# Seventeen Residues of Grease and Charge: Redesigning a Helical Binder One Step at a Time*Please discard the title above, whose count is wrong. The document starts here.*

# Fitting a Helical Minibinder to an Aromatic, Charge-Edged Site

The target is a DUF1364 domain-containing protein from bacteria. The site poses a mixed chemical problem: tryptophan, tyrosine, proline and methionine side chains offer a broad greasy surface, while acidic residues, an arginine and histidines lie among them. A binder must cover the grease without leaving charges badly matched. All structures and outcomes here were computed, not measured, so real binding could turn out differently.

Target sequence: MRIIFPVKKLTAIQKSAKGENCTLRIPGVCTGDQATVVLCHAPYPGRFGSRKHNWWAAYGCSACHDHIDHRDGYHPLTEFDWMPAIHETQTKLIEKGLMTVTA

Starting binder sequence: MSFLIEGVTSEDYRRLGRSERGRRLVRRKWRIDAAVAPALDYPPETRRRIIRNARRLIRRLERAIEREKNPENRAVLKNMASTLTVMVAGAEQ

Backbone model:
């Protein structure tokens, strides 16, 4: 069973975003441009850890990625946005064999 | 090999969150997910406590699924239970 991908696989997970659908789909921001999709690391609540984990992340187009990085003030993402995006991304990672689920 | 019900959106999560109970479940799941994600970085005792809390939430979600009559809300609950189950399995080594 694997939960933390080795450092060597970090680039594979990041590269897996190319061509995928944006999962963030921020209203009024999202272009949906699959060519620009990257792996966006999700925030941790409170002051919990600064570590980045590729399964705590979501596929996002460059417009959505810029929005979460610069915080344009009027539409901050909450857990209601991040959870379905992370779930959709994890589903794709499992399909690609980049995240393993053991029964 | 899909562990998620496809088509569940942020709007569906917000719909579940319109009730106080649904909102508390979503927020609890979020905090638990955030603790489970880095769990392998913690000492075994801390990791076991995180996993125990996560399993308790899974059982609470399963009971909520049984009682939920709205199929859209039930799908969100199922996605929360399924994703947490996946994350917990990965945190156990």
């Amino acid at each position: 069973m694997r939960i933390i991908f080795p450092v060597k696989k970090l680039t594979a997970i990041q590269k897996s975003a190319k061509g995928e659908n944006c999962t963030l789909r921020i209203p009024g921001v999202c272009t949906g441009d699959q060519a620009t999709v990257v792996l966006c690391h999700a925030p941790y609540p409170g002051r919990f850890g600064s570590r980045k984990h590729n399964w705590w992340a979501a596929y996002g187009c460059s417009a959505c990625h810029d929005h979460i990085d610069h915080r344009d003030g009027y539409h901050p993402l909450t857990e209601f946005d991040w959870m379905p995006a992370i779930h959709e991304t994890q589903t794709k990672l499992i399909e690609k064999g980049l995240m393993t689920v053991t029964a | 090999m899909s562990f998620l019900i496809e088509g569940v959106t942020s709007e569906d999560y917000r719909r579940l969150g319109r009730s106080e109970r649904g909102r508390r479940l979503v927020r609890r799941k979020w905090r638990i997910d955030a603790a489970v994600a880095p769990a392998l970085d913690y000492p075994p005792e801390t990791r076991r406590r995180i996993i125990r809390n996560a399993r308790r939430l899974i059982r609470r979600l399963e009971r909520a699924i049984e009682r939920e009559k709205n199929p859209e809300n039930r799908a969100v609950l199922k996605n929360m239970a399924s994703t947490l189950t996946v994350m917990v399995a990965g945190a156990e080594q």

On the target, helical residues between Glu79 and Ile94 meet loop residues such as Tyr44, Pro45, Trp55 and Trp56. The binder is a 93-residue helical protein whose second helix supplies much of the contact. The starting design was the first parent.

## 1. A34L/A37G

Both changes were in binder helix 2. Ala34 had packed on the target's Pro45 and Trp56, and Ala37 on Trp56.

Computed binding went down, and the parent was kept. Leu34 still met Pro45 but lost Trp56, while Gly37 only grazed His53 and Trp55. Losing both contacts with Trp56 may explain the drop, though the two changes cannot be separated.

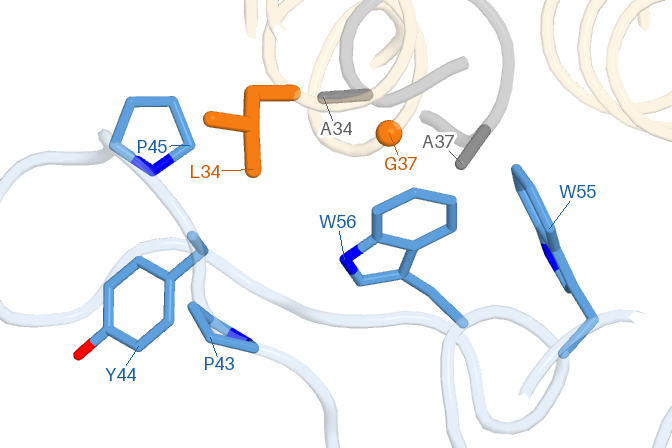
A34L and A37G near target Pro43, Tyr44, Pro45, Trp55 and Trp56, with old side chains gray, new ones orange and target residues blue. Each close-up shows one of several predicted models, with close polar atoms joined by dashes; only those that persist from model to model count as bonds in the text.

## 2. Y13W/Y42L

Tyr13, in helix 1, had packed on the target's Phe80, Met83 and Pro84. Tyr42, in a loop, had packed on Phe48.

The predicted effect was close to neutral, so the parent stayed. The pose shifted: Trp13 gained His87 but lost Phe80, and Leu42 had no steady partner. The neighboring Arg14 also lost its salt bridge with the target's Asp81. Gains and losses may roughly have cancelled.

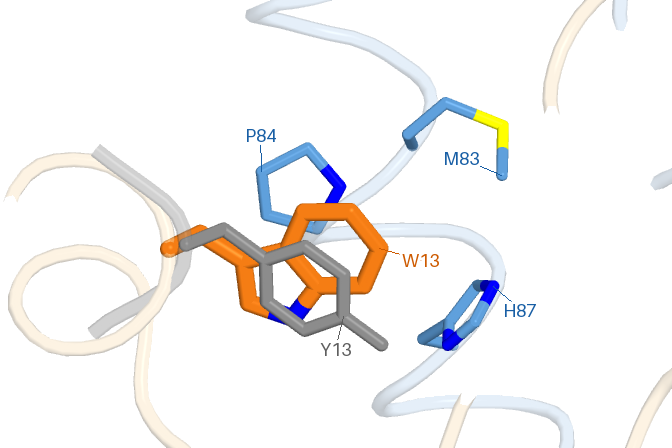
Y13W beside target Met83, Pro84 and His87, with the old binder laid onto the new pose.

## 3. L40I/M80I

Leu40, in helix 2, had no steady target contact. Met80, in helix 4, had packed on the target's Met83.

This mutant was predicted to diminish binding, and the parent was retained. Ile40 made only slight contact with His53 and Trp55, and Ile80 made only slight contact with Met83. Isoleucine is shorter than methionine, which may have weakened that second contact.

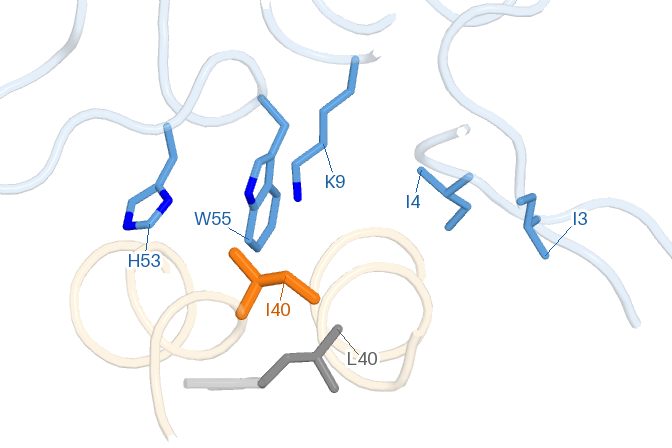
L40I with target Ile3, Ile4, Lys9, His53 and Trp55.

## 4. V26A/K29Y

Both changes fell in helix 2. Val26 had packed on the target's Phe80 and Met83, and Lys29 on Met83.

Computed binding fell sharply, leaving the parent in place. The model gave no trustworthy placement, so new contacts cannot be read. Alanine offers less greasy surface than valine, a possible contributor, but K29Y was not tested alone.

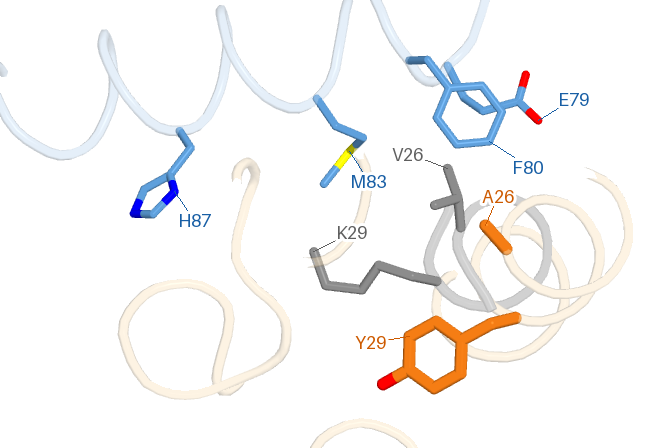
V26A and K29Y with target Glu79, Phe80, Met83 and His87.

## 5. I5S/L40R

Ile5, in a loop near the start of the chain, and Leu40, in helix 2, both lacked steady target contacts.

The predicted effect was positive, and this mutant became the parent. Ser5 packed on the target's His87 and Arg40 on Trp55, while the unchanged Ala34 gained Tyr44. Arginine often stacks well on aromatic rings, which may have helped at Trp55; the share owed to each change is unknown.

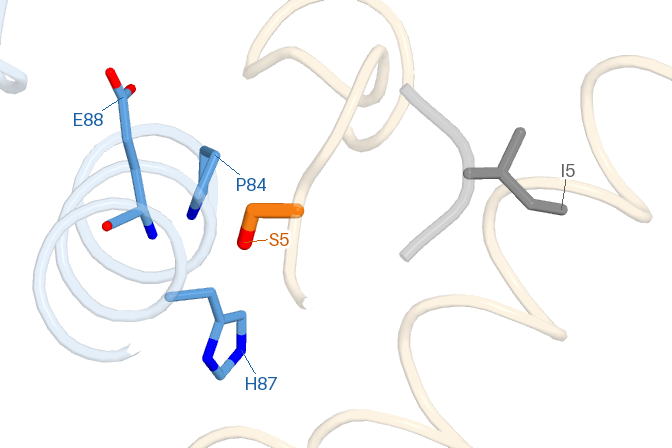
I5S near target Pro84, His87 and Glu88, with the old binder laid onto the new pose.

## 6. R23E/R27Q/D33E/A34N

All four changes were in helix 2. Arg23 had lightly touched the target's Phe80, and Arg27 had formed a salt bridge with Glu79. Asp33 had packed on Trp56, and Ala34 on Tyr44, Pro45 and Trp56.

A large drop in computed binding followed, and the parent stood. The mutant's pose was too uncertain to interpret. Neutral glutamine cannot keep Arg27's salt bridge, a plausible part of the loss, but four changes came together.

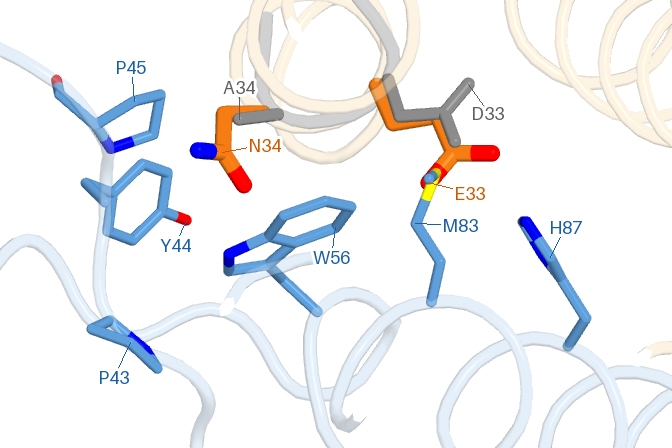
A34N and D33E with target Pro43, Tyr44, Pro45, Trp56, Met83 and His87, the mutant laid onto the parent's pose.

## 7. S10A/W30L

Ser10, in helix 1, had made light contact with the target's Phe80, Asp81 and Pro84. Trp30, in helix 2, had packed on Pro43, Pro45, Trp56, Glu79, Trp82, Met83 and Ile86.

The mutant was predicted to diminish binding greatly, so the parent went forward unchanged. No reliable pose emerged. Leucine is much smaller than tryptophan and has no aromatic ring, so it probably could not fill the same space.

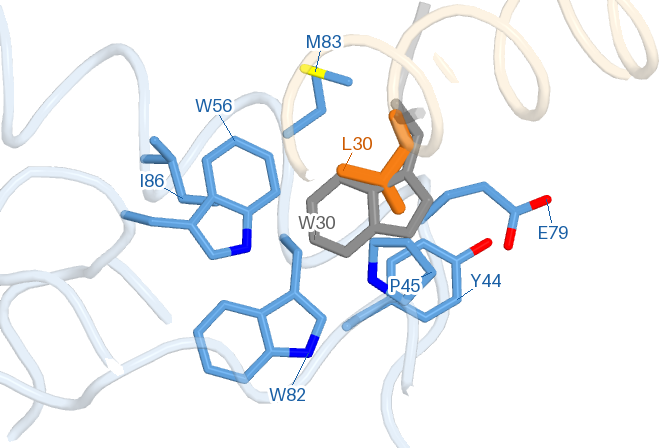
W30L among target Tyr44, Pro45, Trp56, Glu79, Trp82, Met83 and Ile86.

## 8. V26I/I32V

Val26 had packed on the target's Phe80 and Met83. Ile32, also in helix 2, had no steady target contact.

Computed binding went down, and the parent was kept. Ile26 held Phe80 but lost Met83, while Val32 still had no partner. The lost contact may matter, but the contacts leave any effect of I32V unexplained.

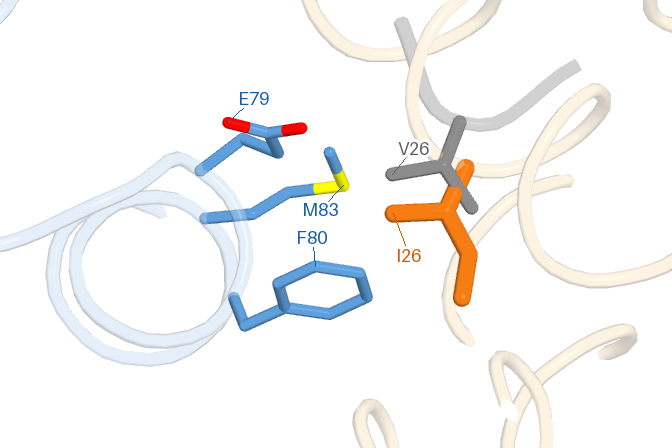
V26I with target Glu79, Phe80 and Met83.

## 9. V26W/W30V

Here a large ring arrived at position 26 and another left position 30. Val26 had packed on the target's Phe80 and Met83; Trp30 had spanned Pro43, Pro45, Trp56, Glu79, Trp82, Met83 and Ile86.

The predicted effect was strongly negative, and the parent remained. Its pose could not be trusted. Valine is far too small to cover what Trp30 had covered, and Trp26 evidently did not compensate.

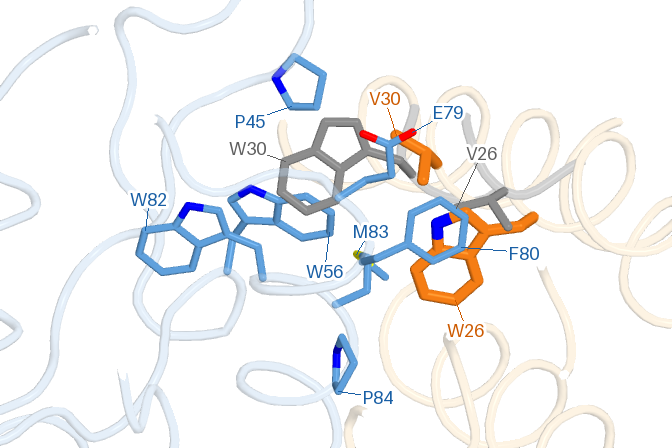
V26W and W30V with target Pro45, Trp56, Glu79, Phe80, Trp82, Met83 and Pro84.

## 10. P38A/T83S

Pro38, in helix 2, had packed on the target's His53. Thr83, in helix 4, had packed on His87.

This mutant was predicted to boost binding and became the new parent. Ala38 made only light contact with Tyr44, Phe48 and His53, while Ser83 kept His87. Nearby, Ala37 gained Tyr44 and Asn79 gained His87. The smaller side chains may have let neighbors settle closer.

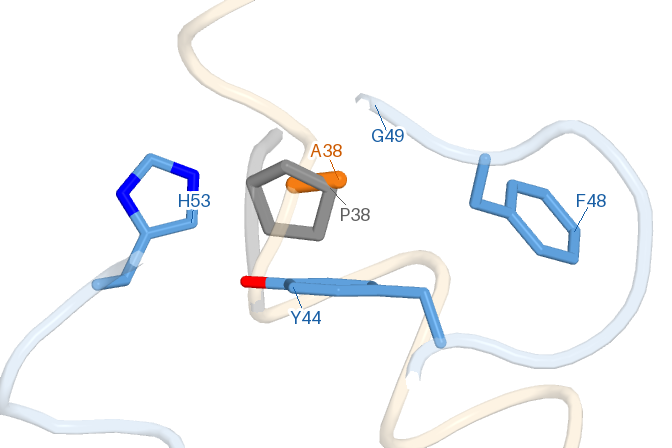
P38A near target Tyr44, Phe48, Gly49 and His53, with the old binder laid onto the new pose.

## 11. W30D/D33L

Trp30 had packed on the target's Pro45, Trp56, Glu79, Trp82, Met83 and Ile86, and Asp33 on Trp56.

Computed binding dropped steeply, and the parent was not replaced. Again the pose was unreliable. A small, negatively charged aspartate is a poor substitute for tryptophan among greasy residues and close to Glu79, though D33L may also have contributed.

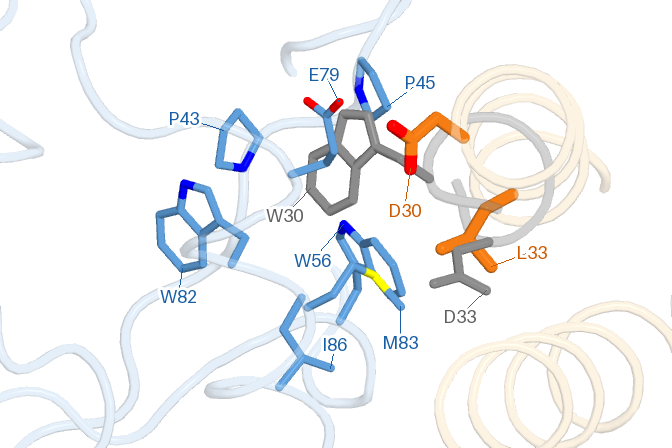
W30D and D33L with target Pro43, Pro45, Trp56, Glu79, Trp82, Met83 and Ile86.

## 12. L4S/V26I/A54G/M87F

Leu4, in a loop, and Ala54, in helix 3, had no steady target contact. Val26 had packed on the target's Phe80 and Met83, and Met87, in helix 4, on Trp56.

The predicted effect was positive, so this mutant became the parent. Ser4 lightly touched His87 and Thr91, Ile26 kept both partners, and Gly54 still had none. Phe87 packed on Trp55, Trp56 and Ile86, although Ala37 lost Tyr44. The added aromatic surface at position 87 is a likely contributor, but it was not isolated.

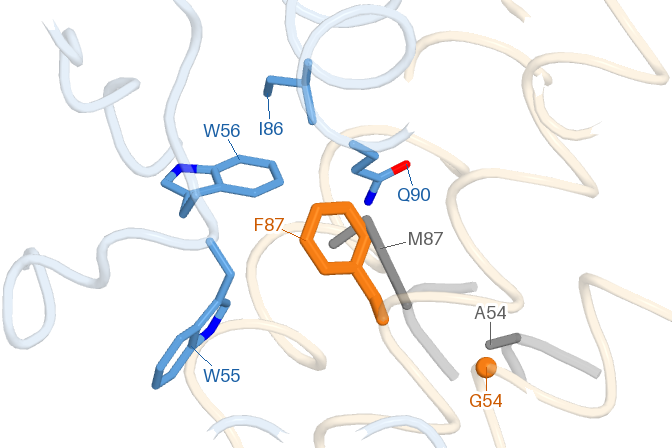
M87F and A54G with target Trp55, Trp56, Ile86 and Gln90.

## 13. A37L/A89G

Ala37 had packed on the target's Trp56, and its backbone had hydrogen-bonded to Trp55. Ala89, in helix 4, had packed on Ile3.

Computed binding went down markedly, and the parent was retained. Leu37 packed on both tryptophans, but the backbone bond was gone and the pose had shifted. Gly89 lost its contact, Ile26 lost Met83, and Asp41 lost its hydrogen bond to His53. Leucine's extra bulk may have disturbed the fit.

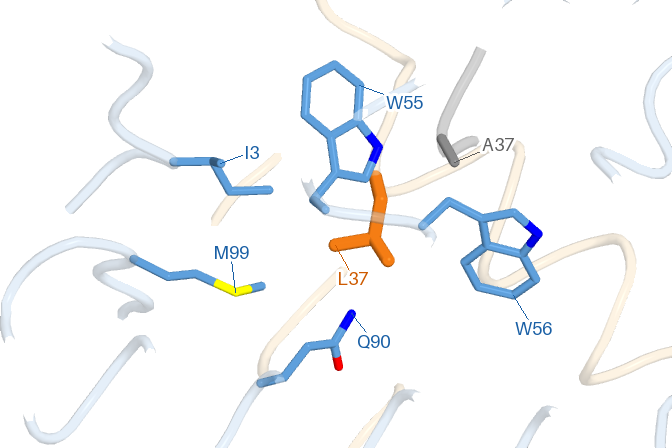
A37L with target Ile3, Trp55, Trp56, Gln90 and Met99.

## 14. F3Q/R27Q/R40K/V86T

Phe3, in a loop, had packed on the target's Ile94. Arg27 had formed a salt bridge with Glu79, Arg40 had lightly touched Phe5 and Trp55, and Val86, in helix 4, had packed on Gln90.

This mutant was predicted to diminish binding greatly; the parent held. With no dependable pose, individual effects stay hidden. Losing the positive charge opposite Glu79 may have contributed.

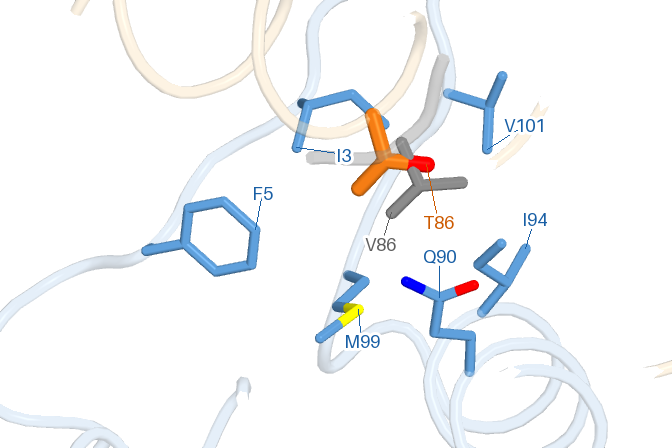
V86T near target Ile3, Phe5, Gln90, Ile94, Met99 and Val101, the mutant laid onto the parent's pose.

## 15. F3Q/R14V/R31F/A89L

Phe3 had packed on the target's Ile94, and Arg14 on Phe80, with a salt bridge to Asp81. Arg31, in helix 2, had packed on Pro45, and Ala89 on Ile3.

The predicted effect was strongly negative, and the parent was kept. The model did not settle on a credible pose. Valine cannot form Arg14's salt bridge, one possible cause among four changes.

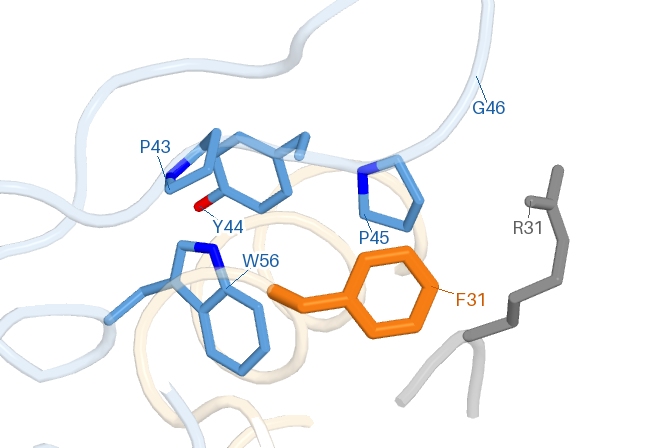
R31F with target Pro43, Tyr44, Pro45, Gly46 and Trp56, the mutant laid onto the parent's pose.

## 16. R31N/A37E

Arg31 had packed on the target's Pro45. Ala37 had packed on Trp56, with its backbone hydrogen-bonded to Trp55.

A steep fall in computed binding left the parent unchanged. The contacts could not be resolved. Glutamate brings both bulk and charge to a spot where small, neutral alanine had fitted, which may have hurt.

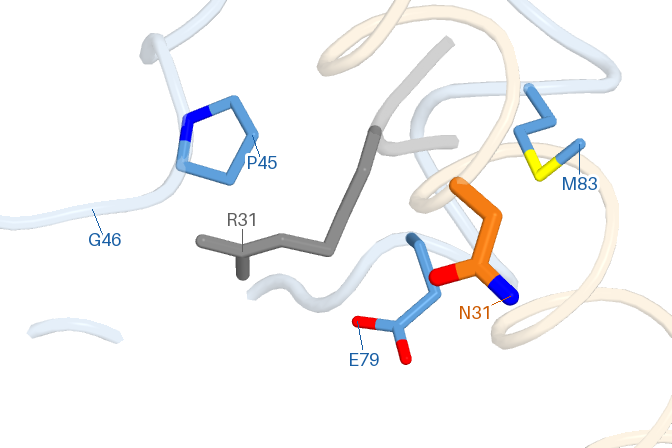
R31N with target Pro45, Gly46, Glu79 and Met83, the mutant laid onto the parent's pose.

## 17. S4T/R31D/A37L/Y42K

Ser4 had lightly touched the target's His87 and Thr91, and Arg31 had packed on Pro45. Ala37 had packed on Trp56, with its backbone bonded to Trp55; Tyr42 had no steady partner.

Computed binding fell heavily, and the parent stayed. Thr4 kept only a light touch on Thr91, Asp31 lost Pro45, and Lys42 just reached Phe48. Leu37 packed on Phe5, Trp55 and Trp56, but the backbone bond disappeared, as did Ile26's contact with Met83. Bulk at position 37 may again have disturbed the fit.

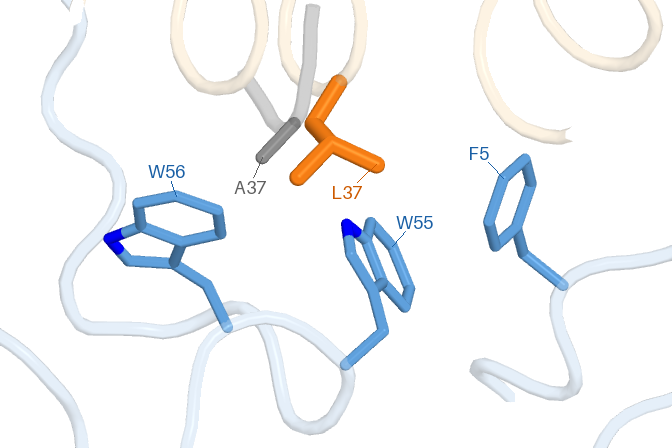
A37L with target Phe5, Trp55 and Trp56.

## The final design

The best design overall was the L4S/V26I/A54G/M87F mutant, which also carried I5S, L40R, P38A and T83S from earlier parents. Its computed binding was far better than the starting design's, and its predicted interface was confident.

Final binder sequence: MSFSSEGVTSEDYRRLGRSERGRRLIRRKWRIDAAVAAARDYPPETRRRIIRNGRRLIRRLERAIEREKNPENRAVLKNMASSLTVFVAGAEQ

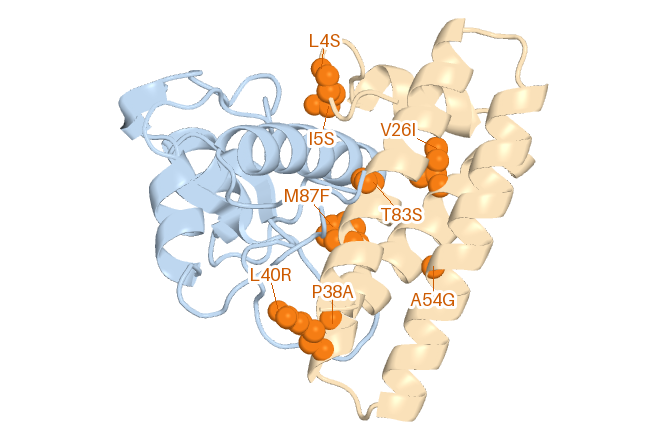
The whole final complex, with the target pale blue, the binder pale orange and the side chains changed from the start shown as orange spheres.

## What this target wants from a binder

The predictions favor a large aromatic at position 30 above all. Trp30 spans the target's Pro45, Trp56, Glu79, Trp82, Met83 and Ile86, and leucine, valine and aspartate there all came with large predicted losses, though never alone. Phe87 adds aromatic contact with Trp55 and Trp56, and came in with a favorable group.

Position 26 suits a medium-sized greasy side chain facing Phe80 and Met83. Isoleucine appeared in one worse and one better mutant, so its edge over valine is unsettled; alanine and tryptophan appeared only in much worse ones. Met80 seems preferable to isoleucine against Met83.

Positions 34 and 37 favor small, neutral alanine beside the target's loops. Larger replacements at either position came with predicted losses, as did glycine at 37, always alongside other changes.

Charge should match the target's: Arg27 faces Glu79 and Arg14 faces Asp81, and mutants lacking either arginine were predicted to be much weaker. Arg31 against Pro45 also looks worth keeping. Near His87, small polar residues such as Ser83 are well tolerated. Avoid shrinking Trp30, crowding position 37, or removing the arginines that meet the acidic residues.